User: The target is a Roadblock/LAMTOR2 domain-containing protein from Nitrososphaera: MPSTVDDFCQRILEIDRGIRFAGIASSSGRLIGFAYRKGLKPLLTKEESETAVLQSLMRMNMRATLEPKLGRTIYAYTLYGKVKRATIPIRESSRITHIFMISFDLGIKHEPIIRDRIIPRLDELFS

The starting design is a 64-residue minibinder: MTPMEQFQNGFVALLYSLKRAGDPPAEIERRLRAFFAESLRRLGLELAYLYAGFAEMVKDFLNA

Predicted complex (target, then binder):
């Protein structure tokens, strides 16, 4: 049965047809909800997905050395040859409790979507 | 593989090894500190900035 987090991720996909995947993981590495664009198949096993989440969390924690000078990380963005990916840390106080992950087609203007549509919805979900 | 990728892959491997071993907290701490001692020389990172965050990741992963 779909979770509340699964429904949230599905609504993220509905923002733009160019969104390929949205998912939320806990800081333990467990994917607690997700959605794929219709017709896309997951390429990763459960273990591979958990490893990818743990690696994303590691990268976010490593940015802690820069944050006293640069401010908190709002999102991290990676442009691959075939997709755009972004991750958004979700915090309670100073601790990352979850990470939001999203993939886009190359032609999408990801920054306004993340800034204006995704971050406010994440703030509401985790309020 | 870059030194950063080696660190990231190594830490993930450490997490799974700790979970399989089921060691008491003192041994978990020892293994985590040993991993960081080796890794920090290659990356030039300060232990104090990173250790606490990664120690919390270990705790969260093992308690999941």
């Amino acid at each position: 049965m779909p979770s509340t987090v699964d429904d949230f991720c599905q609504r993220i996909l509905e923002i733009d047809r160019g969104i390929r995947f949205a998912g939320i993981a806990s800081s333990s590495g467990r994917l607690i909800g997700f959605a794929y664009r219709k017709g896309l198949k997951p390429l990763l096993t459960k273990e591979e997905s958990e490893t990818a989440v743990l690696q994303s969390l590691m990268r976010m924690n490593m940015r802690a050395t820069l944050e006293p000078k640069l401010g908190r990380t709002i999102y991290a963005y990676t442009l691959y040859g075939k997709v755009k990916r972004a991750t958004i840390p979700i915090r309670e106080s100073s601790r990352i409790t979850h990470i939001f992950m999203i993939s886009f087609d190359l032609g999408i203007k990801h920054e306004p979507i993340i800034r204006d549509r995704i971050i406010p919805r994440l703030d509401e979900l985790f309020s | 593989m870059t030194p950063m990728e080696q660190f990231q892959n190594g830490f993930v491997a450490l997490l799974y090894s700790l979970k399989r071993a089921g060691d008491p907290p003192a041994e978990i701490e020892r293994r985590l500190r040993a991993f960081f001692a080796e890794s920090l020389r290659r990356l030039g990172l300060e232990l104090a900035y990173l250790y606490a965050g990664f120690a919390e990741m270990v705790k969260d992963f093992l308690n999941a």

Where do they meet?

Expert: Binder helices 1 and 3 lie against a helical, largely hydrophobic target surface formed by L54, L57, M58 and M62. Around it are polar target residues, including S27, S28 and R95. All the structures and binding outcomes here come from computation rather than experiment.

User: What does E56->Q do in binder helix 3?

Expert: Predicted affinity increases greatly, and this variant becomes the current lead. The glutamate forms a salt bridge with target R95, whereas the neutral glutamine only grazes it. Binder L50 also loses contact with target T65. These contacts do not explain the gain.

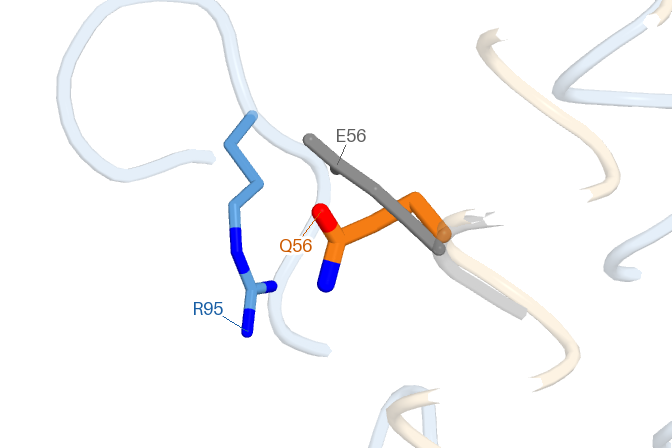
E56->Q beside target R95, with the old side chain in gray, the new one in orange and target residues in blue. Here and below, any dashes link polar atoms that lie close in one sampled model; some don't hold up in repeat predictions, and the text doesn't count them.

User: What about Y16->I in helix 1 with Y49->N in helix 3?

Expert: This variant is expected to be a much weaker binder than the current lead. In the lead, Y16 hydrogen-bonds to target E50 and lies against target L54, while Y49 rests on target T65. The variant cannot be placed reliably on the target, and either lost ring could be responsible.

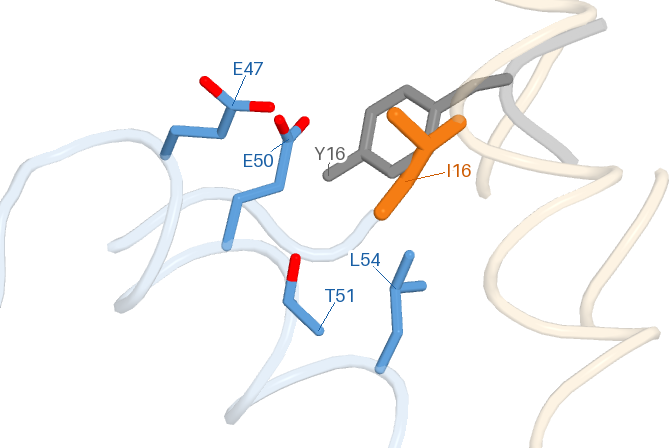
Y16->I with target E47, E50, T51 and L54.

User: And Q56->V?

Expert: It is predicted to be harmful. Both side chains only brush target R95, so the contacts offer no explanation. Valine branches close to the backbone and may suit the helix less well.

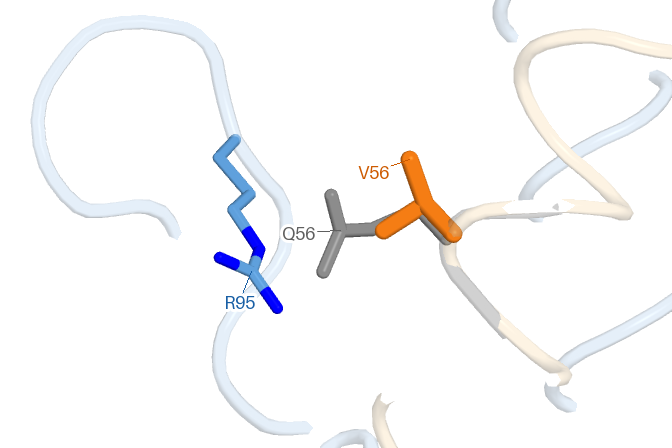
Q56->V next to target R95.

User: How does Q56->E fare with D60->Q, a helical turn further along?

Expert: Predicted affinity decreases sharply. The lead's D60 hydrogen-bonds to target S27 and forms a salt bridge with target R95, while the variant has no dependable binding position. Losing that charge may matter, but the variant also undoes the favorable replacement at binder position 56.

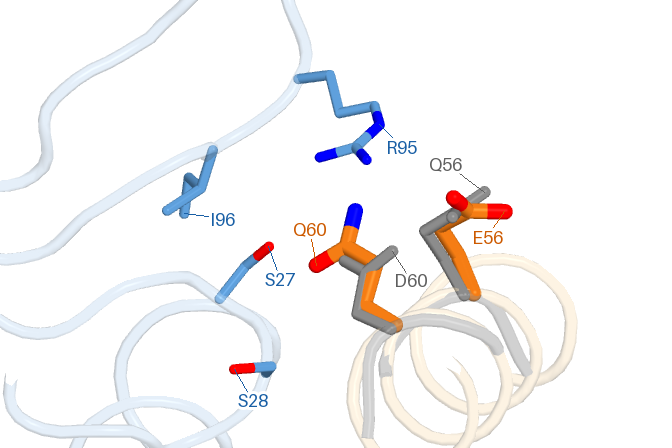
D60->Q and Q56->E laid onto the earlier design's pose, with target S27, S28, R95 and I96.

User: What happens with Q8->E and V12->I in helix 1?

Expert: The variant is a better predicted binder, and both replacements join the current lead. Binder E8 keeps the glutamine's contact with target M58, reaches target M62 and forms a salt bridge with target R59. Where valine only skims the surface, the larger I12 settles against target L54 and M58, although binder M57 loses contact with target N61. Charge pairing, fuller hydrophobic packing or both may account for the gain.

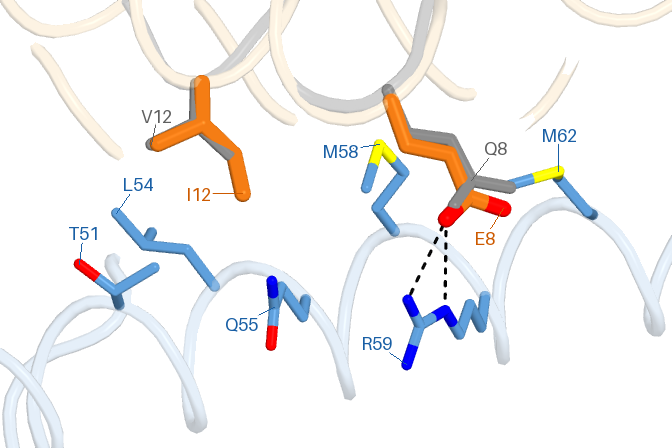
V12->I and Q8->E with target L54, M58, R59 and M62.

User: What does F61->Y do in helix 3?

Expert: It is predicted to be very harmful. Either ring lies against target L54, while binder F7 gains contact with target M58 and binder E8 loses target M62. The added hydroxyl may be poorly accommodated beside a hydrophobic patch, though the contacts hardly explain so large a drop.

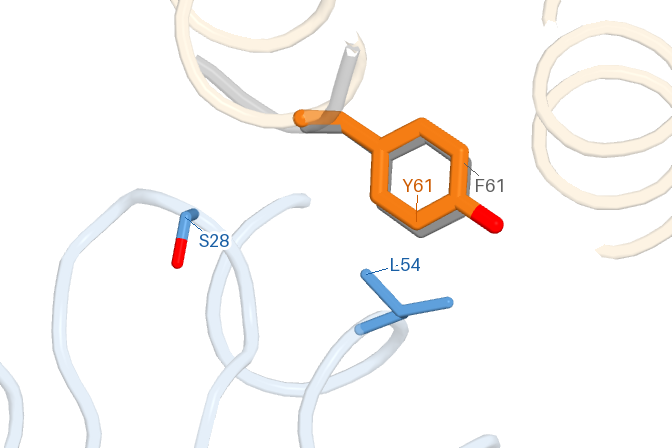
F61->Y near target S28 and L54.

User: And F54->Y in helix 3 with A64->D at the binder's tail?

Expert: Predicted affinity increases, and the current lead takes on both. Binder F54 contacts target M58 and M62, whereas tyrosine contacts target M58 and N61 and hydrogen-bonds to the backbone of that methionine. At the tail, alanine scarcely reaches target S28, but aspartate hydrogen-bonds to it and forms a salt bridge with target R30. Either replacement could supply the benefit through its new polar contacts.

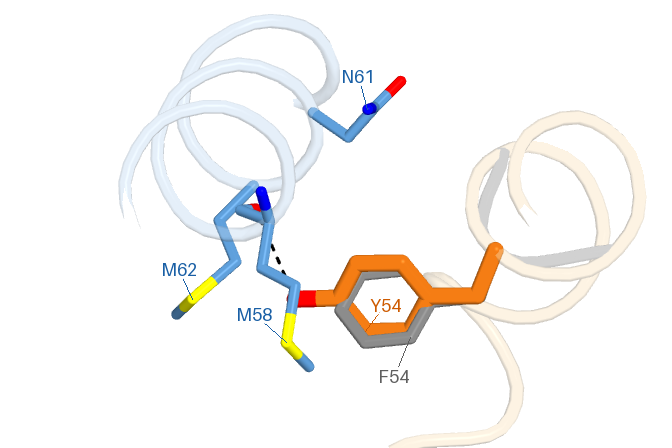
F54->Y with target M58, N61 and M62.

User: What if G53->Y is combined with its neighbor Y54->F?

Expert: That makes a poorer predicted binder. Glycine only grazes target N61, and the new Y53 reaches target A64. Binder F54 regains target M62 but cannot hydrogen-bond to the backbone of target M58. The missing hydroxyl or the added bulk next to it could be the cost.

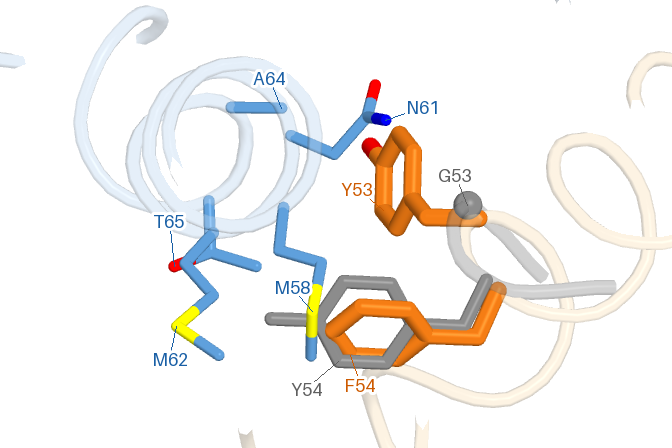
Y54->F and G53->Y with target M58, N61, M62, A64 and T65.

User: How about Y16->E alone?

Expert: Predicted affinity decreases. The tyrosine lies against target L54, while glutamate makes no lasting contact with the target. This suggests that the ring usefully covers part of the hydrophobic patch.

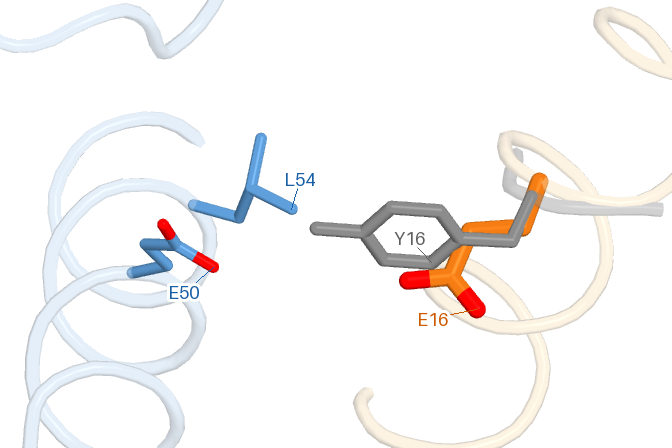
Y16->E beside target E50 and L54.

User: What comes of F11->T in helix 1 with Q56->N?

Expert: The variant is a far poorer predicted binder. Binder positions 11 and 56 still touch target M58 and R95, respectively, but binder Y54 loses its hydrogen bond to the target backbone. Threonine probably covers the methionine less fully than a phenyl ring does, although its effect cannot be separated from the asparagine's.

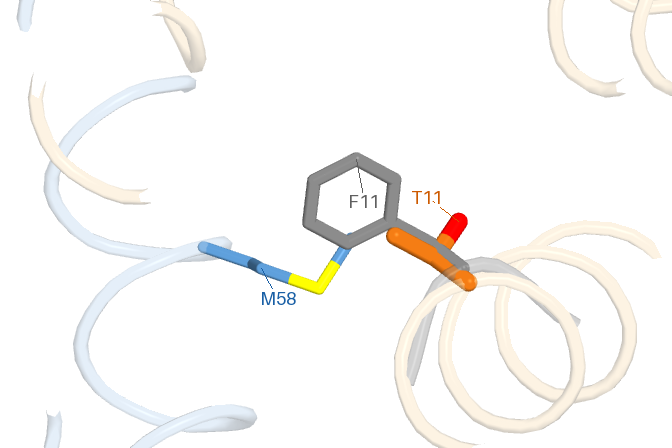
F11->T with target M58.

User: And F7->L in helix 1 together with F61->T?

Expert: Predicted affinity decreases greatly. The two phenylalanines rest on target M58 and L54, respectively. The leucine hardly reaches that methionine, and the threonine merely brushes target S28. Binder I12 also loses its contact with target M58, and binder Y54 its hydrogen bond, so the smaller side chains may loosen the wider interface.

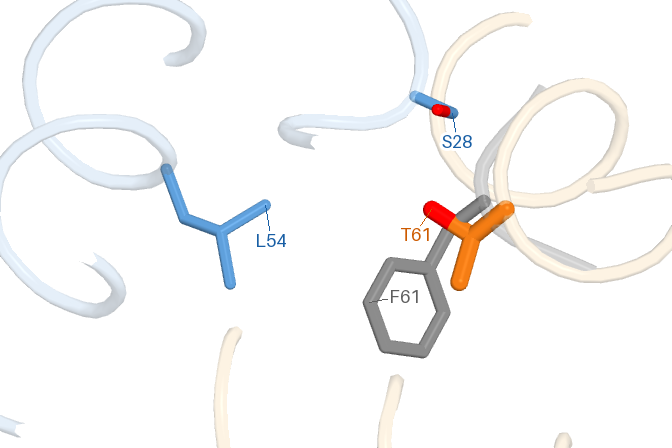
F61->T near target S28 and L54.

User: What about G53->Q with D60->Q?

Expert: The pair is predicted to be very harmful. Binder Q53 makes fuller contact with target N61 than glycine does. Binder Q60 keeps the hydrogen bond to target S27 but lacks the salt bridge to target R95. That points to the aspartate's charge, without ruling out a penalty from replacing the glycine.

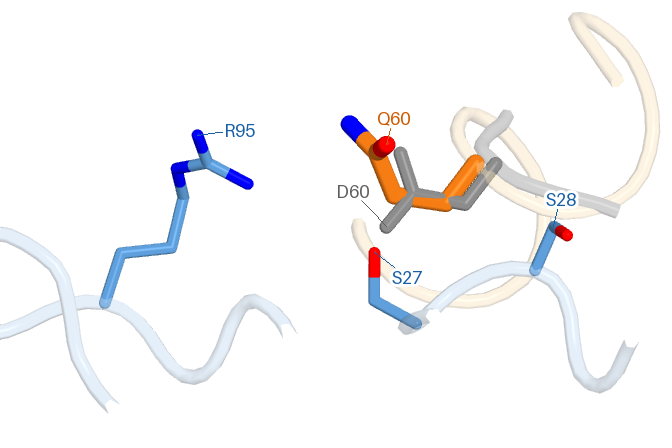
D60->Q with target S27, S28 and R95.

User: How do I12->L and Y49->N fare together?

Expert: This variant is expected to be a weaker binder. Leucine meets target L54, Q55 and M58 just as isoleucine does, but asparagine gives up most of the tyrosine's contact with target T65. Among other shifts, binder F7 leaves target M58. The lost ring is a plausible cause, though leucine's different shape may contribute.

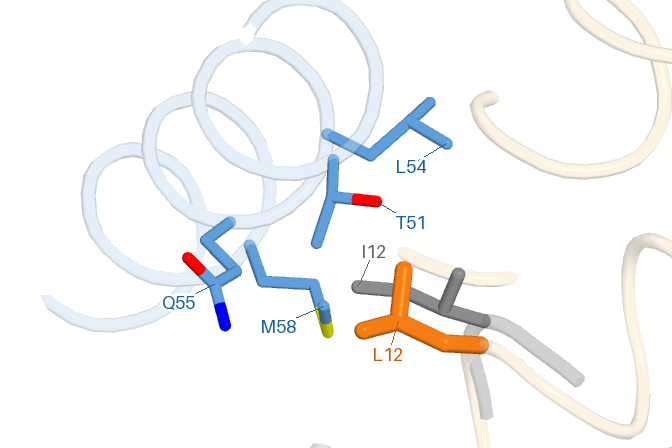
I12->L with target T51, L54, Q55 and M58.

User: What happens with L15->P in helix 1 and D64->E?

Expert: Predicted affinity decreases steeply. In the lead, L15 rests on target L54 and D64 engages target S28 and R30, but the variant's placement is too uncertain to assign contacts. Proline lacks a backbone amide hydrogen and may disrupt the helix, and the longer acid may also fit less well.

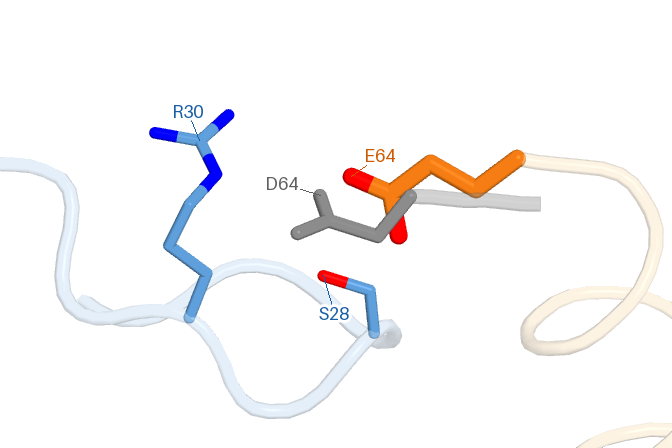
D64->E laid onto the earlier design's pose, with target S28 and R30.

User: And M57->L in helix 3?

Expert: It is predicted to be harmless, with no clear gain, so the current lead keeps methionine. That methionine touches target L54, L57 and M58, and leucine retains the last two. A similarly sized hydrophobic side chain appears to be enough.

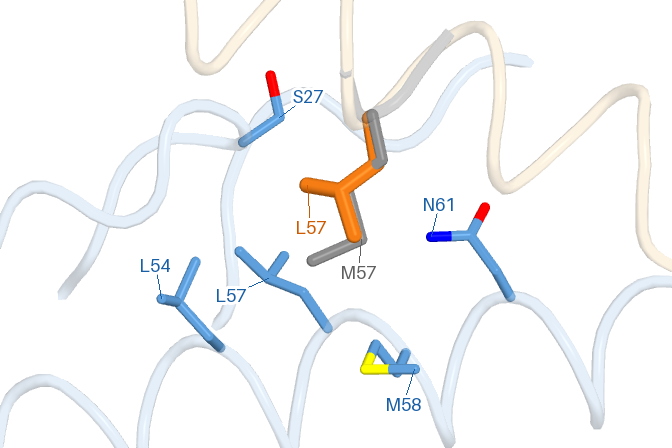
M57->L with target L54, L57 and M58.

User: What about M57->R with F61->E?

Expert: The result is expected to be a much weaker binder. The original side chains together cover target L54, L57 and M58, and no reliable arrangement emerges for the variant. Burying charges against this nonpolar surface is probably costly, though neither replacement is isolated.

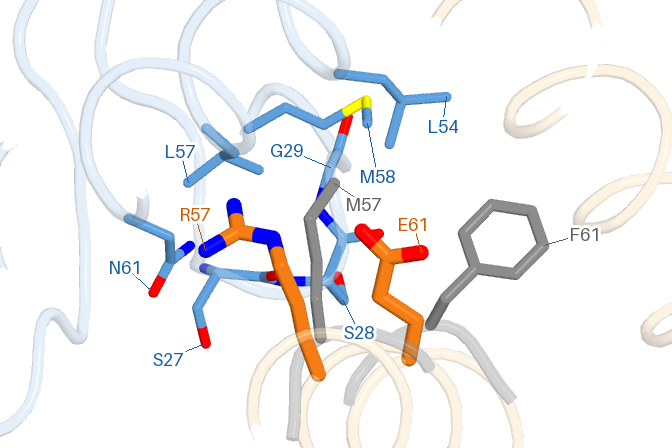
M57->R and F61->E laid onto the earlier design's pose, with target S28, L54, L57 and M58.

User: What do D60->T and D64->A do?

Expert: Together they are predicted to be very harmful. Threonine touches target S27 and S28, and alanine grazes the latter, but the hydrogen bonds to these serines disappear, as do the salt bridges to target R95 and R30. Binder Y54 also loses its hydrogen bond. The acids seem to anchor this end of the binder.

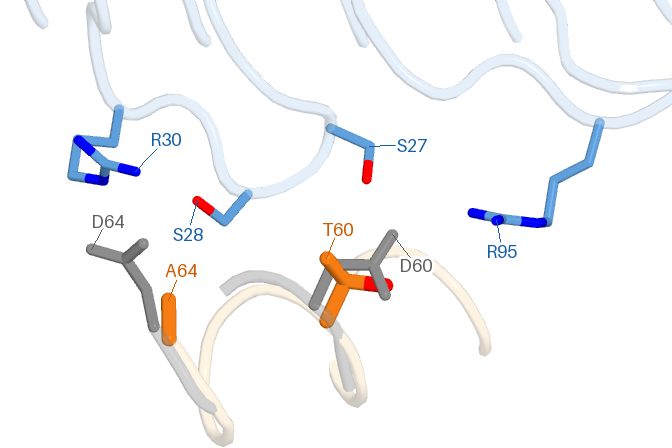
D60->T and D64->A with target S27, S28, R30 and R95.

User: And Y54->V with F61->H?

Expert: This is a much poorer predicted binder. Valine keeps none of the tyrosine's contacts with target M58 and N61. Histidine trades contact with target L54 for a hydrogen bond to the backbone of target S28, and binder I12 loses target M58. The new bond apparently cannot make up for the combined losses.

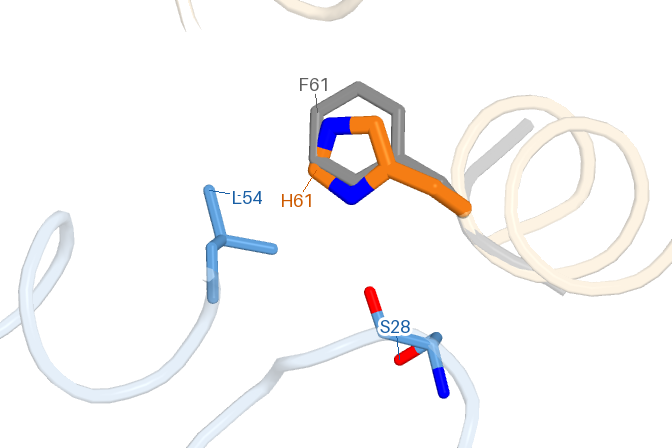
F61->H near target S28 and L54.

User: Which design ranks highest overall?

Expert: The variant carrying Q8->E, V12->I, F54->Y, E56->Q and A64->D does. It is a far better predicted binder than the start, and its interface is modelled with confidence.

Its sequence is: MTPMEQFENGFIALLYSLKRAGDPPAEIERRLRAFFAESLRRLGLELAYLYAGYAQMVKDFLND

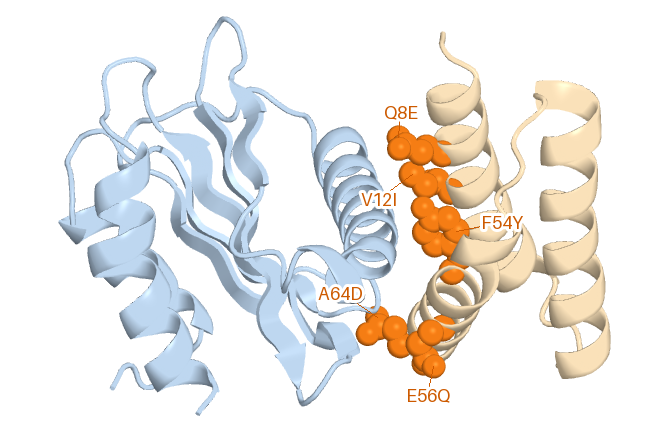
The final complex, with the target in pale blue, the binder in pale orange and side chains that differ from the start as orange spheres.

User: So what does this target want from a binder?

Expert: The predictions favor broad hydrophobic cover over target L54, L57 and M58, supplied by binder F7, F11, I12, L15, Y16, M57 and F61. Single replacements favor tyrosine over glutamate at binder position 16 and phenylalanine over tyrosine at 61, while 57 accepts methionine or leucine. Binder M4 and L50 cover target M62, and binder Y49 rests on target T65.

Around that core, they favor matched polar partners: binder E8 for target R59, binder D60 for target S27 and R95, binder D64 for target S28 and R30, and binder Y54 for the backbone of target M58. These preferences come from paired replacements, so each is less certain individually. Not every salt bridge is favored, since glutamine outranks glutamate at binder position 56, as it does valine.

The predictions argue against shrinking the binder's aromatic side chains, putting charged or polar groups at its position 61, introducing proline into helix 1 and removing the acids near its tail.